The target was a sulfurtransferase TusA family protein from Oceanospirillales.

Target sequence: MQTNIKQDIIDASGLACPLPLLKVKQWLARAEPGARLRVIADDPGSARDIPRFLAASPHQLLRETRTDNIWVGEIEAGQ

Starting nanobody (the binder, numbered sequentially along its chain): QVQLVESGGGLVQAGGSLRLSCAVSGRTSNIAHAGWFRQAPGKEREFVATISWRRGIPLYADSVKGRFTISRDTAKNMVFLQMNSLKIEDTALYYCAVFERDPRGDPETYTATIYWGQGTQVTVSS

Folding the sequences together gives this model.
């Protein structure tokens, strides 16, 4: 009855725009629907660009936060 | 391995507060983040909150934002959940979780192994 025993993570700290978004896109391209990803990014654009991309996609941004210029989000892959 | 023991659950009236604790032991040098999940009878286990281990950045489910605060003590390997303004719908078995990174793997893109505690019951009454 374990729900998940693993979680995929992209720690894109220190990477410049657009590399965090590119890594997210690459992961989503191979993900099964319902798969979940945690993303960390600290470049100026990711907090805007990743949510904007997801909003125009079948994928979902489940939750996000920004603290001290660090953005953390959890994404669920759609179809 | 990684072992997790929760405490602090109990019976509390709606509007009240509880503080959950989780002691993490065993292999603790590769924790990416830790968190709390909960499971009510007949429902699937759901996300409540996580906190990144090194930086202390919290992430909350919408249903608990503003009422719950997650924290951790990296020196004592403890995770905490301060629960305020409790509601009847917060009644659940609360699980501590630790997300462990393989130190030999890619530090940027990886899959964390999740370790679960046994859970501590929180019951909120009217």
């Amino acid at each position: 009855m374990q729900t998940n025993i693993k979680q995929d993570i992209i720690d894109a700290s220190g990477l410049a725009c657009p590399l965090p978004l590119l890594k997210v896109k690459q992961w989503l391209a191979r993900a099964e629907p319902g798969a979940r990803l945690r993303v960390i990014a600290d470049d100026p654009g990711s907090a805007r660009d990743i949510p904007r991309f997801l909003a125009a996609s079948p994928h979902q941004l489940l939750r996000e936060t920004r603290t001290d210029n660090i953005w953390v989000g959890e994404i669920e892959a759609g179809q | 391995q990684v072992q997790l023991v929760e405490s602090g659950g109990g019976l509390v009236q709606a509007g009240g507060s509880l503080r959950l604790s989780c002691a993490v032991s065993g292999r603790t040098s590769n924790i990416a983040h830790a968190g709390w999940f909960r499971q009510a009878p007949g429902k699937e286990r759901e996300f409540v909150a996580t906190i990144s281990w090194r930086r202390g950045i919290p992430l909350y489910a919408d249903s608990v934002k503003g009422r719950f605060t997650i924290s951790r003590d990296t020196a004592k390997n403890m995770v905490f959940l301060q629960m305020n303004s409790l509601k009847i719908e917060d009644t659940a078995l609360y699980y501590c979780a630790v997300f462990e990174r393989d130190p030999r793997g890619d530090p940027e893109t990886y899959t964390a192994t999740i370790y679960w505690g046994q859970g501590t019951q929180v019951t909120v009454s009217s």

All structures and binding outcomes here were computed, and none has been measured.

The first mutant, T109F/T111S in CDR3, was a far poorer predicted binder than the starting design. Binder T111 had rested against target K6 and hydrogen-bonded to D8, while binder T109 had only grazed target I9, I10 and K23. The mutant could not be placed reliably on the target, so there were no new contacts to explain the loss or assign it to either substitution.

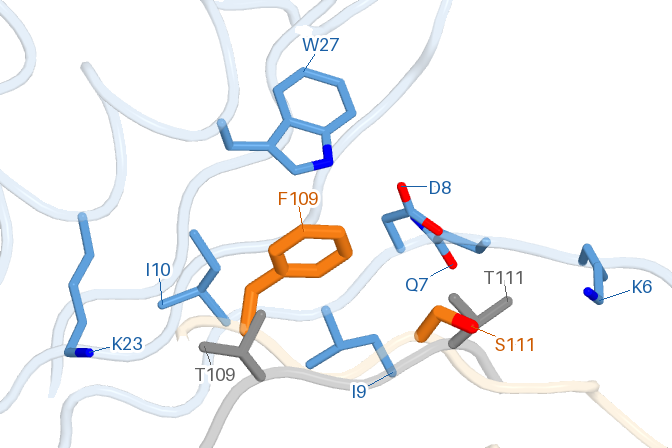
T109F/T111S near target K6, D8, I10 and W27, with old side chains in gray, new ones in orange and target residues in blue. Throughout, dashed lines are the polar contacts of just the one model drawn; some don't hold up in repeat predictions, and the text doesn't count them.

L59W/T109F also gave a large predicted loss. Binder L59, in CDR2, had lain against target R63, E64 and T65, and the mutant had no dependable binding mode. Tryptophan may have been too bulky there, but T109F was present again and the two effects could not be separated.

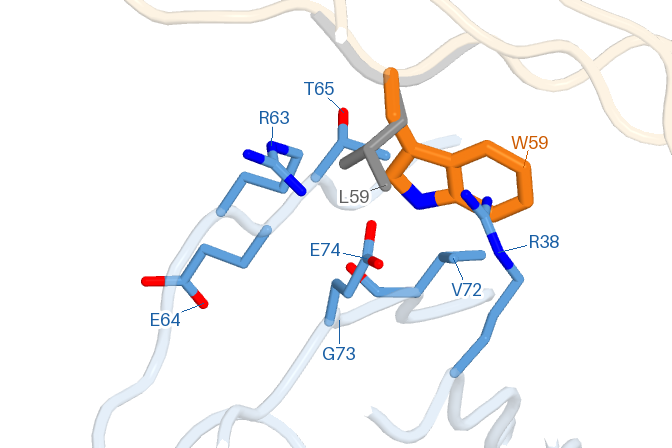
L59W laid onto the earlier design's pose, beside target R63, E64 and T65.

R55K, in CDR2, was predicted to bind more weakly. The lysine kept the arginine's contact with target I70 but lost its hydrogen bond to S13, and binder I114 and W116 lost their contacts with target N4. Since the charge was unchanged, arginine's longer reach and several hydrogen-bond donors probably mattered.

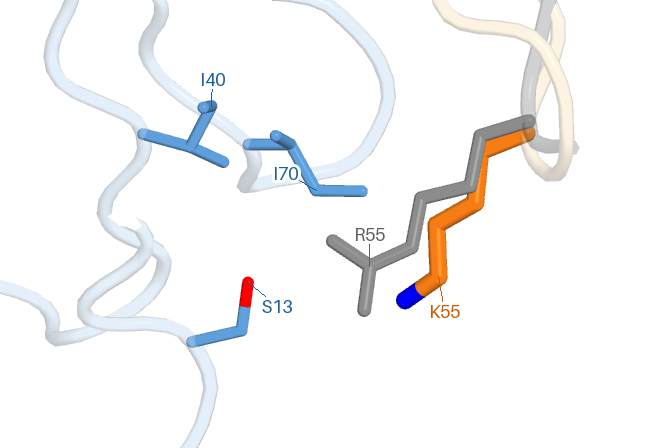
R55K with target S13, I40 and I70.

Predicted affinity was much lower with H33E, in CDR1. The histidine had hydrogen-bonded to target Q7 and R38 and sat against I9 and R38. Glutamate might seem a natural partner for an arginine, but it lacks the ring and cannot donate a hydrogen bond when charged. No reliable complex emerged.

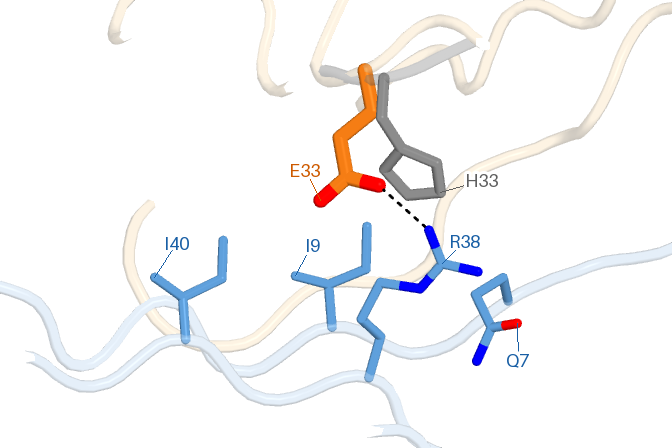
H33E with target Q7, I9 and R38.

I57V/Y110N was predicted to be very damaging. Binder I57, in CDR2, had touched target T67 and I70, while binder Y110, in CDR3, had lain against target I9 and formed a backbone hydrogen bond with it. Both substitutions removed nonpolar surface, a plausible cost, though the mutant's position on the target was too uncertain to confirm this.

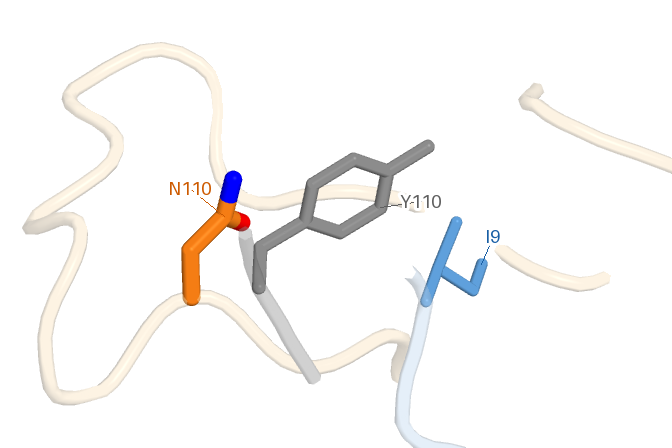
Y110N laid onto the earlier design's pose, beside target I9.

H33T/Y110I/A112M was likewise a much poorer predicted binder. It replaced the histidine that engaged target Q7 and R38, along with two CDR3 residues whose backbones paired with target I9 and Q7. Such pairing does not require a particular side chain, but it does need room for the chains to approach closely. Without a credible pose, no single cause could be identified.

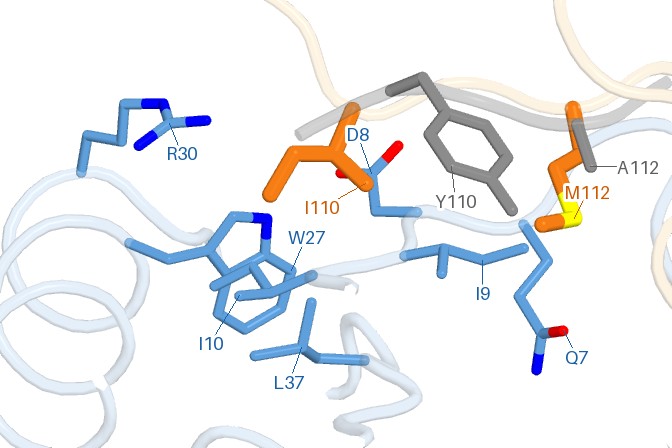
Y110I and A112M laid onto the earlier design's pose, near target Q7, D8, I9 and I10.

A large predicted loss also followed T50L/L59H/T111S, which had no settled pose. Binder T50, in CDR2, had hydrogen-bonded to target R38, which a leucine side chain cannot do. The mutant also put a polar ring where binder L59 had met target R63 to T65, and removed the methyl group of binder T111 beside target K6. Any of these could have contributed.

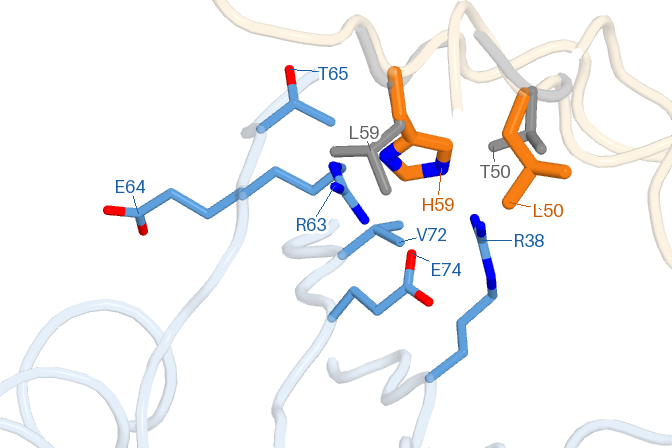
T50L and L59H laid onto the earlier design's pose, near target R38, R63, E64 and T65.

L59V/E108Q was predicted to bind more weakly, so the starting design remained the best design so far. The shorter valine touched target T65 and V72 but no longer R63 or E64. In CDR3, binder Q108 kept the backbone bond to target D11 and the contact with L15, but gave up the salt bridge to K23. Binder I114 and W116 again lost target N4. Either substitution could have been responsible.

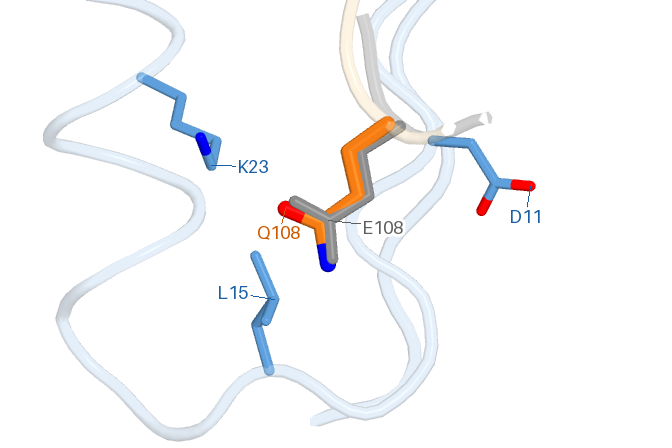
E108Q with target D11, L15 and K23.

P58I/E108W/T109F was a better predicted binder and became the best design so far. Binder F109 settled against target D8, I10 and W27, where threonine had made only glancing contacts. Binder W108 kept the backbone bond to target D11 and lay against K23, giving up the salt bridge and the L15 contact. Binder I58, like the proline before it, just brushed target T65.

Elsewhere, binder L59 reached target E74, while binder H33 lost its hydrogen bond to target R38 and contacts with target T67 and N4 lapsed. Aromatic coverage of the patch around target I10, K23 and W27 plausibly outweighed these losses. No substitution was isolated, however, and T109F had been part of two much poorer predicted binders, so its effect may have depended on its companions.

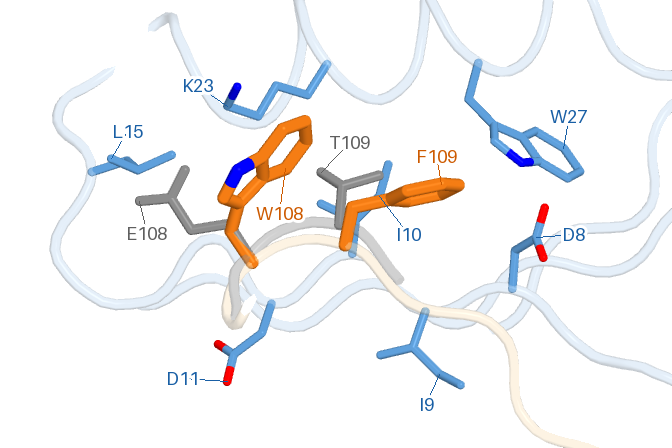
E108W and T109F with target D8, I10, D11, K23 and W27.

Adding D102Y in CDR3 raised predicted affinity again, and this mutant was carried forward. The aspartate had made no lasting contact, and the tyrosine only skimmed target K6. Binder W108 took over the contact with target I10 from F109, while binder L59 lost target E74 and binder Y110 lost its side-chain contact with target I9. These shifts did not clearly explain the gain, which may have come from the loop's shape or reduced negative charge.

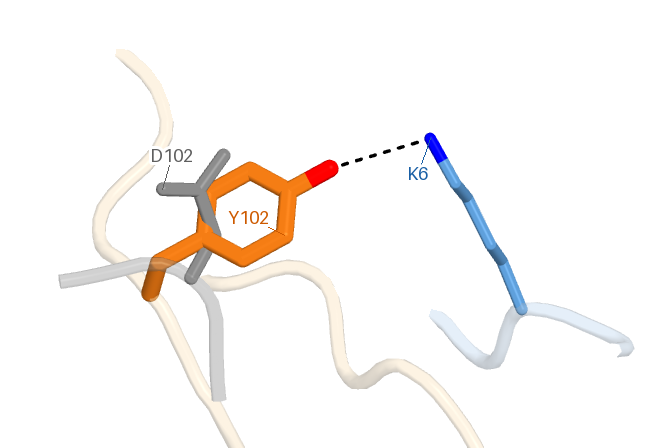
D102Y beside target K6.

H33E, now made on the best design so far, was predicted to bind far more weakly. This time the complex could be modelled: the glutamate formed a salt bridge with target R38, but the hydrogen bond to Q7 was gone. New contacts from binder I58 to target T65, and from binder F109 and Y110 to target I9, did not compensate. With H33E costly in two backgrounds, histidine's shape and its bond to Q7 appeared to matter more than charge pairing.

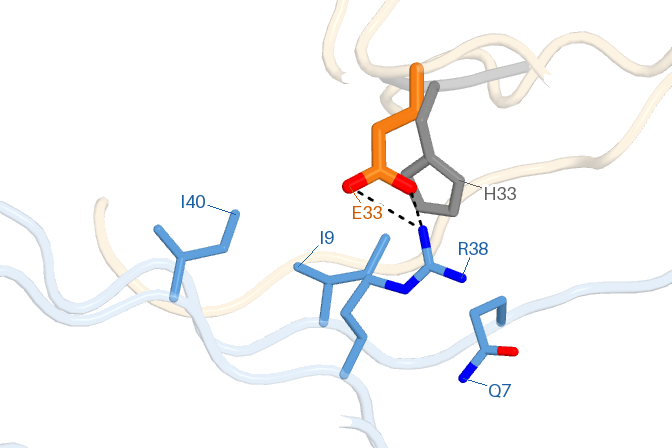
H33E among target Q7, I9, R38 and I40.

F99S/A112I, both in CDR3, produced a large predicted loss and no trustworthy pose. Both positions had met target Q7, binder F99 through its ring and binder A112 through its backbone. Serine removed the ring, and isoleucine added branched bulk where the two chains ran close together, so either could have disturbed the site.

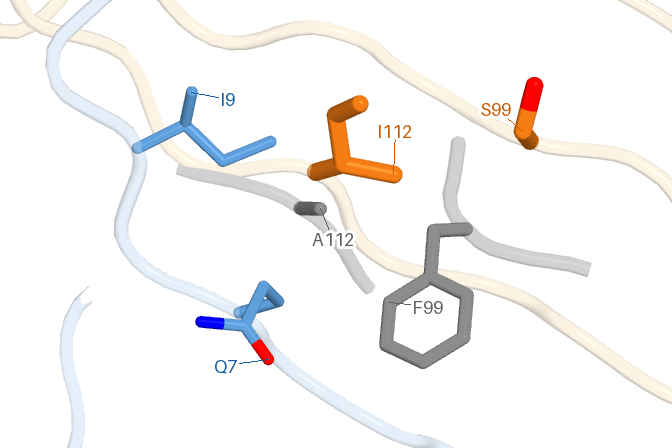
F99S and A112I with target Q7 and I9.

A112Q alone was also predicted to be severely damaging, again without a reliable complex. Glutamine could in principle have kept the backbone bond to target Q7. Methionine, isoleucine and glutamine at binder position 112 had now all accompanied large predicted losses, suggesting little room for anything bigger than alanine, although only glutamine was tested by itself.

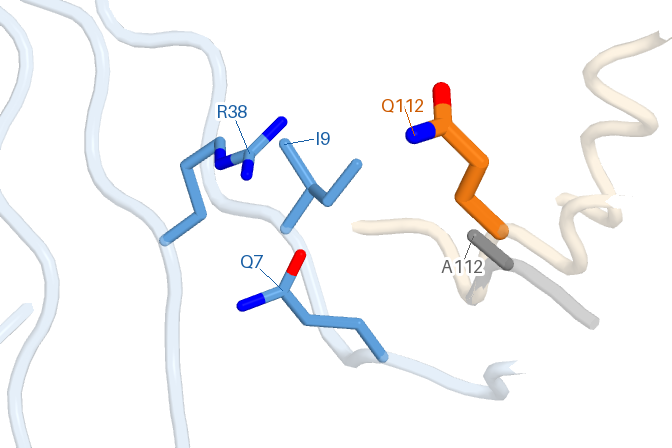
A112Q with target Q7, I9 and R38.

Predicted affinity was lower for R55Y/T113Y. In the best design so far, binder R55 formed a salt bridge with target D11 and a hydrogen bond to S13, whereas tyrosine there held no persistent contact. In CDR3, binder Y113 lay against target K6, where threonine had only grazed I5. Losing the arginine was the likelier cause, given the earlier R55K result, but T113Y was not tested separately.

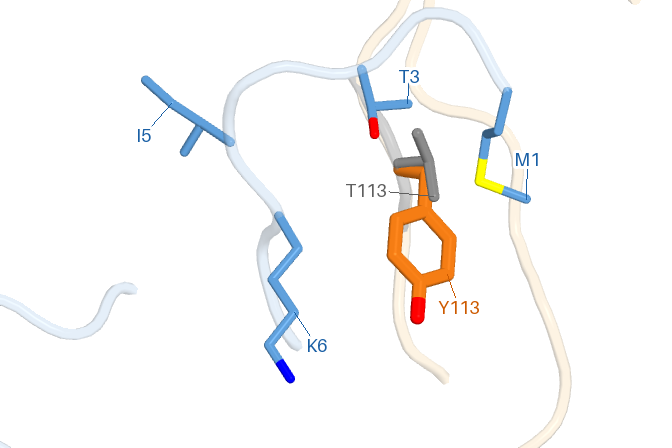
T113Y with target M1, T3, I5 and K6.

D106E/T111S, in CDR3, was predicted to be advantageous and became the best design so far. Neither aspartate nor glutamate at binder position 106 held on to the target. Binder S111 kept the hydrogen bond to target D8 but lost the contact with K6, and binder R104 gained a salt bridge to target D8. A small rearrangement of the loop may have allowed this, though neither substitution could be credited alone. The earlier predicted losses involving T111S evidently did not rule out serine here.

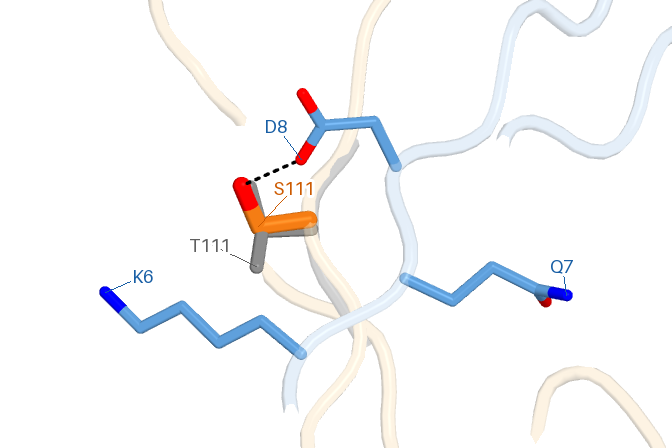
T111S with target K6, Q7 and D8.

T50I was a far poorer predicted binder, with no well-defined placement on the target. The threonine had hydrogen-bonded to target R38, and isoleucine replaced its hydroxyl with a larger nonpolar group. Together with the earlier mutant containing T50L, this suggested that R38 needed a small polar neighbour.

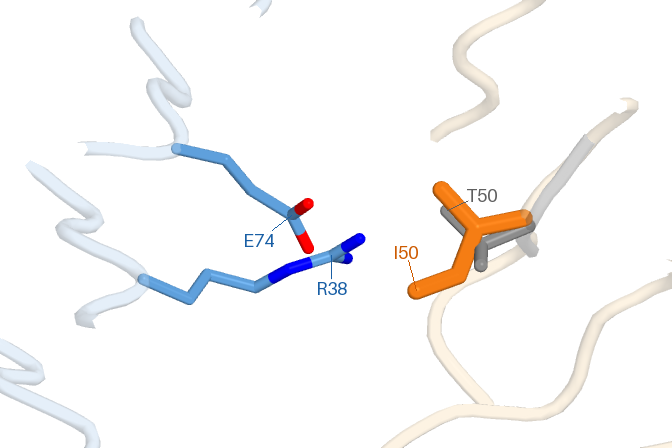
T50I laid onto the earlier design's pose, near target R38 and E74.

The best design overall carried P58I/D102Y/D106E/E108W/T109F/T111S. It was predicted to bind far more tightly than the starting design, with a confidently modelled interface.

Final sequence: QVQLVESGGGLVQAGGSLRLSCAVSGRTSNIAHAGWFRQAPGKEREFVATISWRRGIILYADSVKGRFTISRDTAKNMVFLQMNSLKIEDTALYYCAVFERYPRGEPWFYSATIYWGQGTQVTVSS

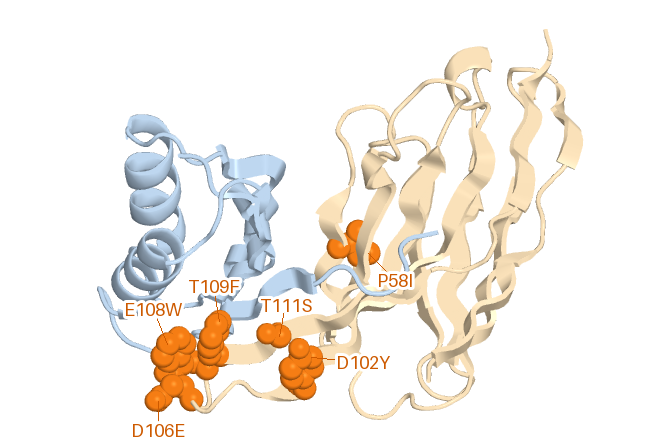
The whole final complex, with the target in pale blue, the binder in pale orange and side chains that differ from the start as orange spheres.

Overall, the predictions favored a CDR3 running along the target's first strand, with the backbones of binder positions 108, 110, 112 and 114 bonded to target D11, I9, Q7 and I5. Position 112 did best as a small alanine. Aromatic W108 and F109, introduced together, covered target I10, K23 and W27, and the salt bridge to K23 proved dispensable in that combination. Target D8 took a hydroxyl from binder S111 and a positive charge from R104, while binder Y102 hydrogen-bonded to target K6 in the final model.

Outside CDR3, the predictions favored histidine at binder position 33 for target Q7 and R38, a small hydroxyl-bearing residue at 50 for R38, and arginine at 55 for D11 and S13. Binder I57 and L59 supplied nonpolar contact with the target surface from R63 to V72, and F99 lay against target Q7, although these three were only changed alongside other positions. The changes the predictions most clearly argued against were an acid at binder position 33, a larger nonpolar residue at 50, loss of the arginine at 55 and added bulk at 112.